# Nanobody variants against a Terrabacteria group monooxygenase

Target monooxygenase: MSNNVELEKGFNNKCGVTLSDSVEGRVIADIMREKPDVVVTLFPALIRIDGVGKLEFLMEEISEELGRDFDPYSFQVEMSTHYGRMIMLDDKILLFADPEEAMQYIL

Starting nanobody binder, numbered sequentially along its chain: QVQLVESGGGLVQAGGSLRLSCAASGFTSGIDFYLWFRRAPGKEREFVAAILVSSGRLFYTDSVKGRFTISRDHAKNTVSLQMNSLRPEDTAVYYCATMLRNGVGFYWGQGTRVTVSA

Every structure and outcome described here is a computed prediction rather than an experimental result.

## 1. V104->I and F106->S

Given V104->I and F106->S in CDR3, the variant was expected to bind less well than the starting design, which remained the running best. Binder V104 had rested against target M86 and M88, and binder F106 against target I106. The variant could not be placed reliably. Small, polar serine may have given up hydrophobic contact, but the two effects were not separated.

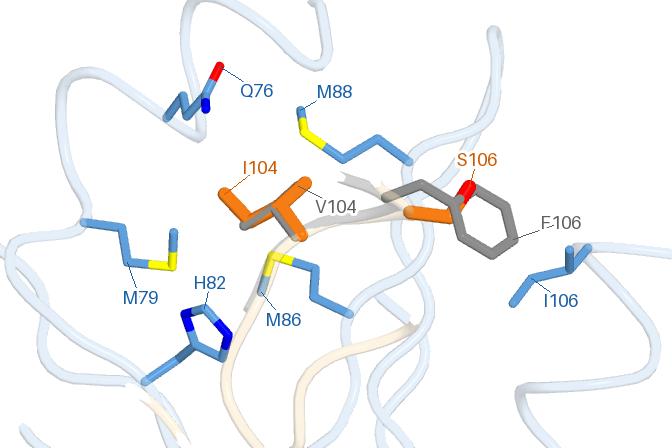
V104->I and F106->S near target M86, M88 and I106, with old side chains gray, new ones orange and target residues blue. Dashes in these pictures mark polar contacts in a single prediction; the text counts only contacts that most of the models share.

## 2. F33->E and G103->T

With F33->E in CDR1 and G103->T in CDR3, the binder was predicted to hold the target more loosely. Binder F33 had covered target P99 and M103, while the backbone of binder G103 hydrogen-bonded to target H82 and M86. No dependable complex emerged. A charge on a nonpolar patch or a branched side chain beside closely paired backbones could each have been costly.

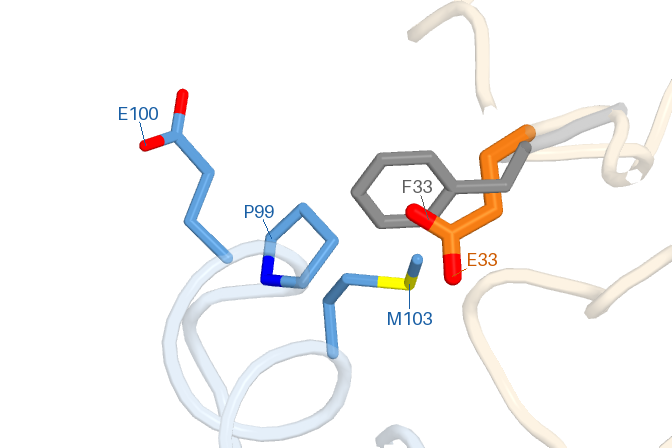
F33->E, overlaid on the earlier design's pose, beside target P99, E100 and M103.

## 3. L52->R

After L52->R in CDR2, the modelled interface was plausibly less stable. The leucine had lain against target P99 and E100. Although arginine can pair with glutamate, the variant's binding geometry was uncertain, so no such pair could be established. The position may suit a compact nonpolar side chain better than a long, charged one.

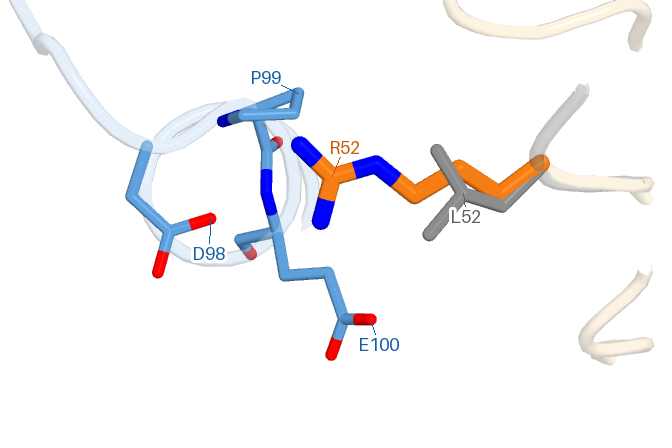
L52->R, overlaid on the earlier design's pose, beside target D98, P99 and E100.

## 4. D32->E and G103->L

On this prediction, D32->E in CDR1 and G103->L in CDR3 would make binding weaker. Binder D32 had formed a salt bridge with target R85 and touched target P99. The new contacts were unresolved. Glutamate kept the charge but lengthened its reach, while leucine added bulk where glycine had bonded to target H82 and M86. Either might have disturbed the fit.

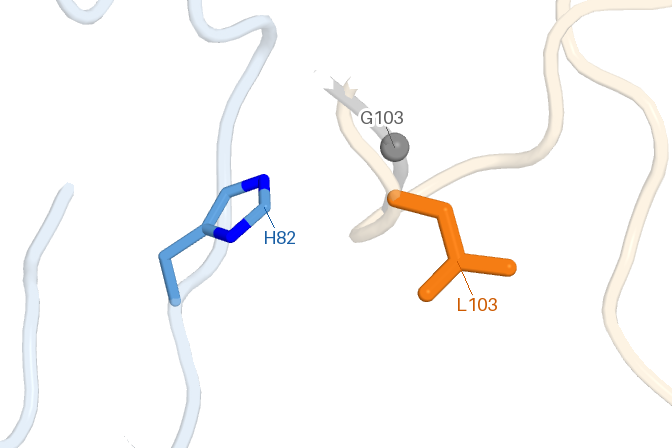
G103->L beside target H82.

## 5. G103->N and G105->K

The CDR3 variant carrying G103->N and G105->K looked like a step backward in predicted binding. Both glycines had made backbone hydrogen bonds with M86, in a target strand, and no trustworthy arrangement was found without them. Glycine permits close approach and unusual backbone angles, which this pairing may need at one or both positions.

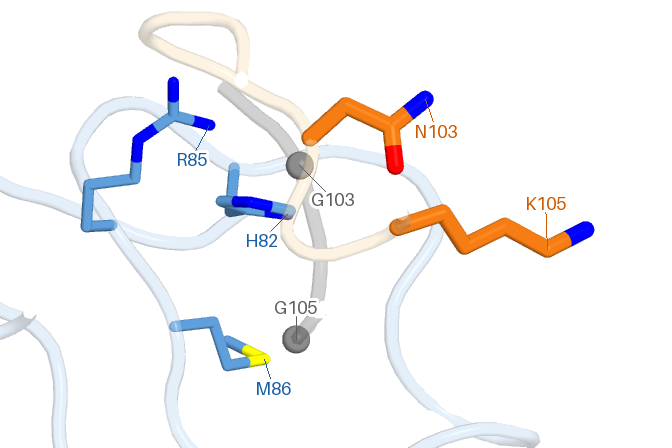
G103->N and G105->K near target H82, R85 and M86.

## 6. G30->S and V104->I

Given G30->S in CDR1 and V104->I in CDR3, the variant was expected to surpass the running best in binding, and both mutations were carried forward. Binder residue 30 made no lasting target contact before or after. Isoleucine kept valine's contacts with target M86 and M88 and also reached target H82. Its extra carbon plausibly filled the site better, although the serine could have helped indirectly.

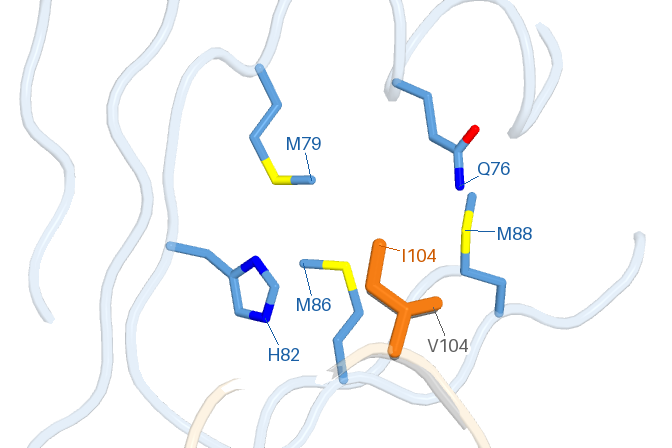
V104->I among target H82, M86 and M88.

## 7. F106->L

With F106->L in CDR3, the binder was predicted to hold the target far more tightly, and this variant became the running best. Leucine met target I106 just as phenylalanine had, and elsewhere binder F33 gained contact with target E100. The smaller, flexible side chain may have let the binder settle better against the target helix, though the contacts hardly explained so large a gain.

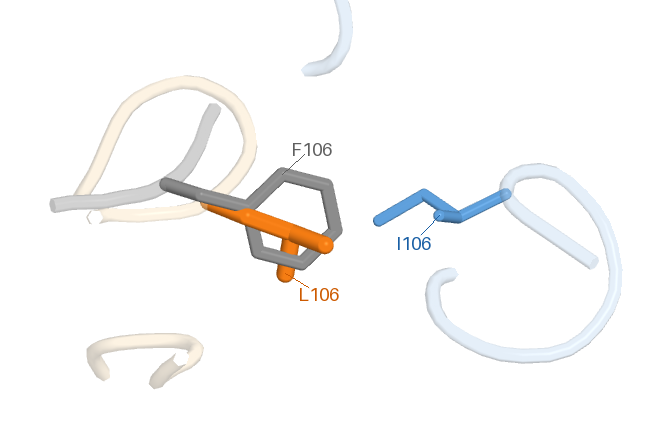
F106->L beside target I106.

## 8. M99->Q

After M99->Q in CDR3, the modelled interface was plausibly far less stable. The methionine had nestled among target R85, A102, M103 and I106, whereas the variant had no well-defined placement. Glutamine is similar in length, so the likely difficulty was its polar amide in largely nonpolar surroundings.

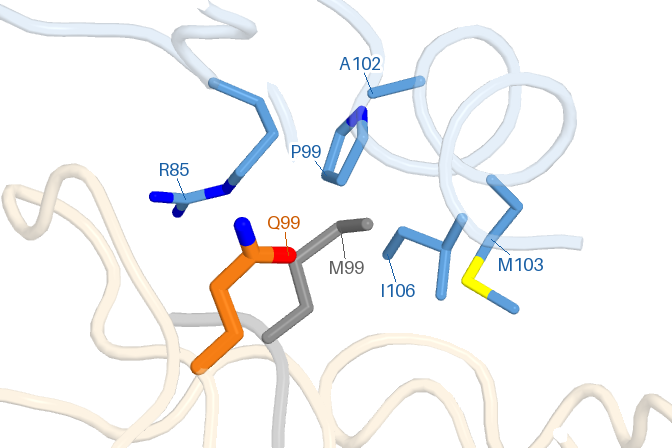
M99->Q among target R85, P99, A102, M103 and I106.

## 9. F33->W and A50->L

On this prediction, F33->W in CDR1 and A50->L in CDR2 would make binding much weaker. Tryptophan kept target P99 and M103, left E100, and reached A102 and I106. Leucine pressed against target M103, which alanine had only grazed. However, binder L35 lost target M103 and binder M99 lost target A102, suggesting that the added bulk displaced neighbours that already fitted well.

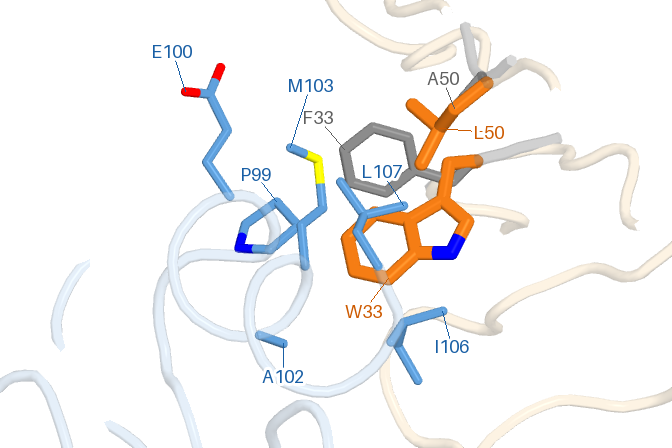
F33->W and A50->L near target P99, E100, A102, M103 and I106.

## 10. L35->I and L106->Y

The variant with L35->I in CDR1 and L106->Y in CDR3 looked like a large setback in predicted binding. The leucines had touched target M103 and I106, respectively, and their replacements could not be located with confidence. Isoleucine branches nearer the backbone, and tyrosine restored a ring where leucine had outperformed phenylalanine, so either shape may have fitted the helix poorly.

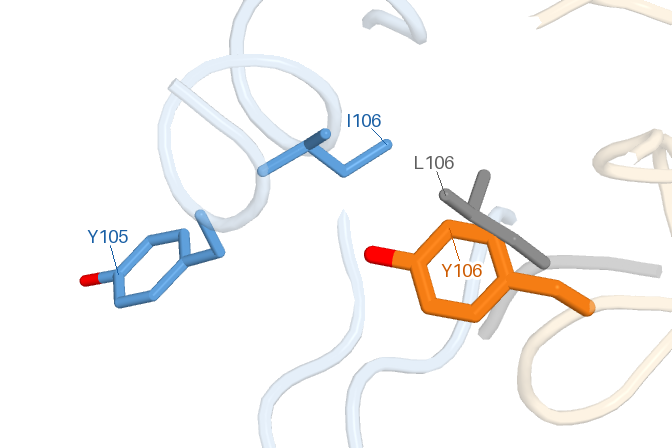
L106->Y beside target Y105 and I106.

## 11. L52->R and G103->Y

Given L52->R in CDR2 and G103->Y in CDR3, the variant was expected to fall far short of the running best in binding. Its orientation on the target was unclear. Replacing the leucine beside target P99 and E100 with arginine had already been unfavorable alone, and tyrosine may also have crowded the backbone bonds to target H82 and M86.

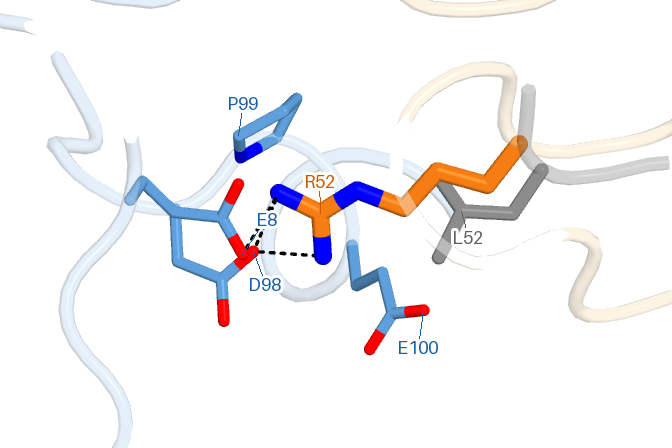
L52->R near target D98, P99 and E100.

## 12. D32->Y and M99->V

With D32->Y in CDR1 and M99->V in CDR3, the binder was predicted to hold the target much more loosely. No reliable structure showed the new contacts. Tyrosine removed the charge that had paired with target R85, and valine was probably too short to span target R85, A102, M103 and I106 as methionine had. Their shares of the loss were unknown.

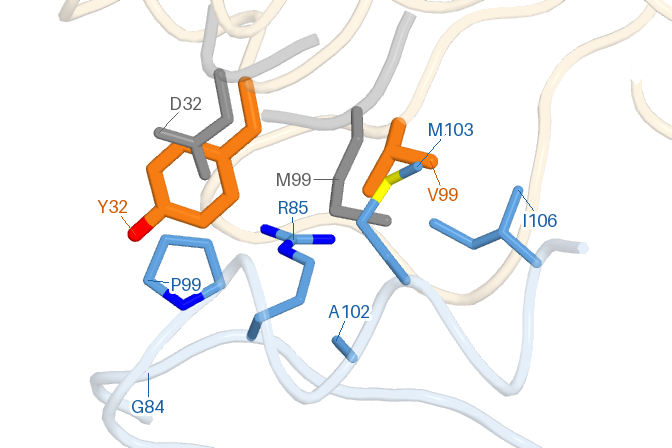
D32->Y and M99->V near target R85, P99, A102, M103 and I106.

## 13. S29->D and F59->Y

After S29->D in CDR1 and F59->Y in CDR2, the modelled interface was plausibly more stable, and both mutations entered the running best. Binder F59 had leaned on target M103, whereas tyrosine hydrogen-bonded to target E100. Binder M99 also gained contact with target P99. The new hydroxyl offered a reasonable explanation, but binder residue 29, despite having no persistent target contact in either form, may have contributed.

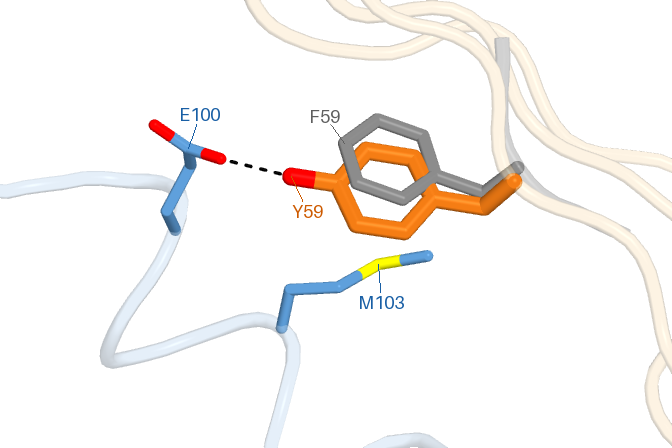
F59->Y beside target E100 and M103.

## 14. R101->W

On this prediction, R101->W in CDR3 would make binding weaker. The arginine had lain against target R85 despite their like charges. Tryptophan kept the backbone hydrogen bond to that residue, added one to target G84 and touched target Y83. Meanwhile, binder N102 lost its own contacts with target Y83 and G84, so tryptophan seemingly gained partners at its neighbour's expense.

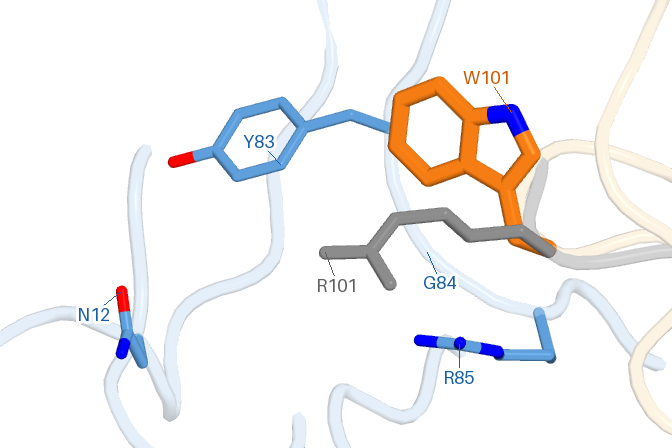
R101->W near target Y83, G84 and R85.

## 15. N102->D and L106->F

The CDR3 variant carrying N102->D and L106->F looked like a major step backward in predicted binding. Aspartate retained the contacts with target H82, Y83 and G84, and phenylalanine still met target I106. Elsewhere, binder F33 lost target E100, and binder M99 lost target P99 and M103. Reversing the favorable mutation of variant 7 could account for this, although the new charge might also have mattered.

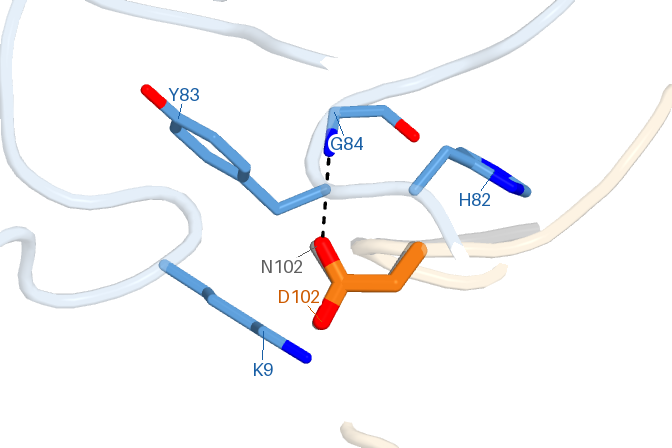
N102->D near target K9, H82, Y83 and G84.

## 16. D32->I and R57->F

Given D32->I in CDR1 and R57->F in CDR2, the variant was expected to bind far less well than the running best. Binder D32 and R57 had formed salt bridges with target R85 and E100, respectively. The resulting complex was too uncertain to interpret, but neither nonpolar replacement could supply the charge for such a pair.

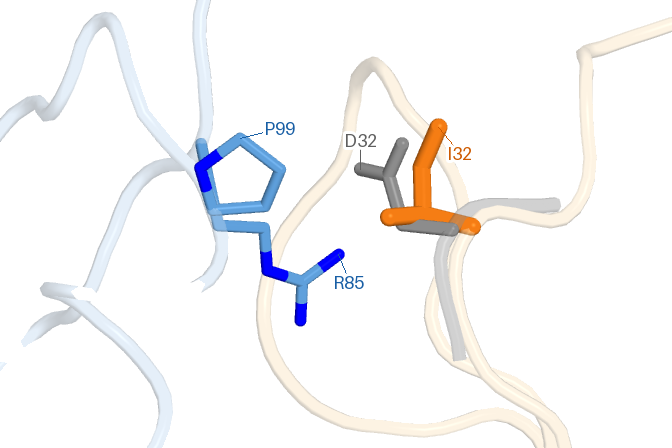
D32->I beside target R85 and P99.

## 17. D32->I

With D32->I alone, the binder was predicted to hold the target far more loosely, again without a clear binding mode. This CDR1 mutation was therefore damaging even with binder R57 intact. Isoleucine might still touch target P99, so the missing salt bridge to target R85 was the likelier cause.

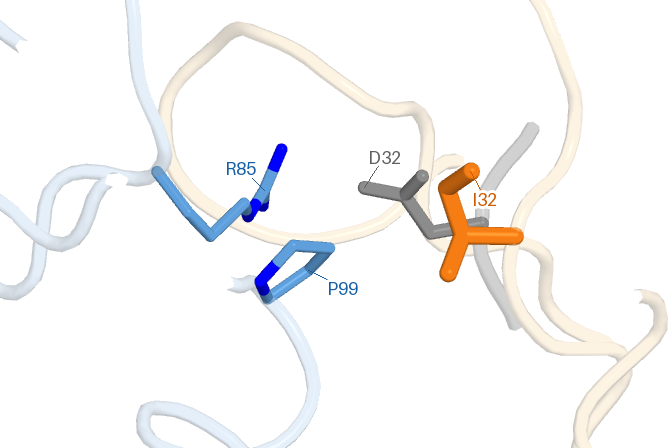
D32->I with target R85 and P99.

## 18. R101->V and I104->V

After R101->V and I104->V in CDR3, the modelled interface was plausibly less stable. Binder V101 kept the backbone bond and packing with target R85 while removing the like charge. Binder V104 held target M86 and M88 but no longer reached H82. That loss was consistent with variant 6, although neither comparison isolated the isoleucine.

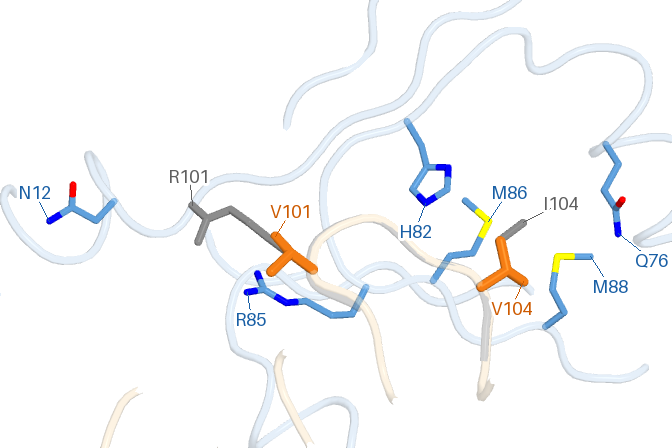
R101->V and I104->V near target H82, R85, M86 and M88.

## The overall best design

Variant 13 ranked highest, with predicted binding far better than that of the starting design. It carried S29->D, G30->S, F59->Y, V104->I and F106->L.

Its sequence: QVQLVESGGGLVQAGGSLRLSCAASGFTDSIDFYLWFRRAPGKEREFVAAILVSSGRLYYTDSVKGRFTISRDHAKNTVSLQMNSLRPEDTAVYYCATMLRNGIGLYWGQGTRVTVSA

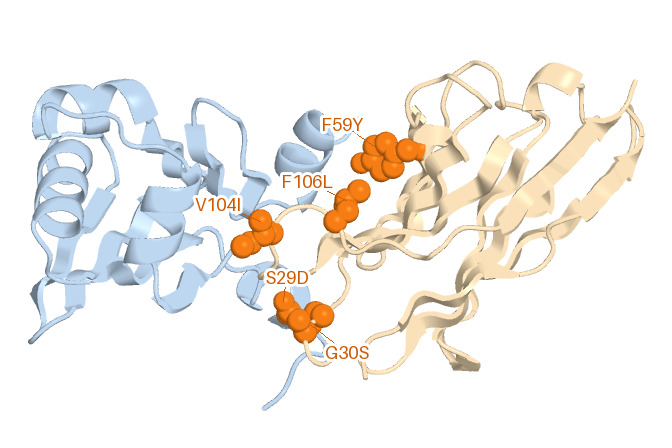
The whole final complex, with the target pale blue, the binder pale orange and side chains that differ from the start as orange spheres.

## What the target wants from a binder

The predictions favored closely fitted nonpolar side chains over target P99, A102, M103, I106 and L107, supplied by binder F33, L35, M99 and L106 and framework F37 and F47. Single mutations gave the clearest preferences: leucine over phenylalanine at binder position 106, methionine over glutamine at 99, and leucine over arginine at nearby 52.

Along target H82 to M88, they favored a CDR3 that bonded through its backbone, using binder R101, N102, G103 and G105, with I104 adding hydrophobic contact. For the target's charges, they favored acidic binder D32 opposite target R85, and basic R57 and hydroxyl-bearing Y59 of the binder opposite target E100. Support for the glycines, N102, I104, R57 and Y59 came only from contacts and paired mutations.

The predictions disfavored variants that removed the charge at binder position 32, put polar groups on the nonpolar patch or replaced those CDR3 glycines. They also disfavored larger side chains whose new contacts came at the cost of those their neighbours already made.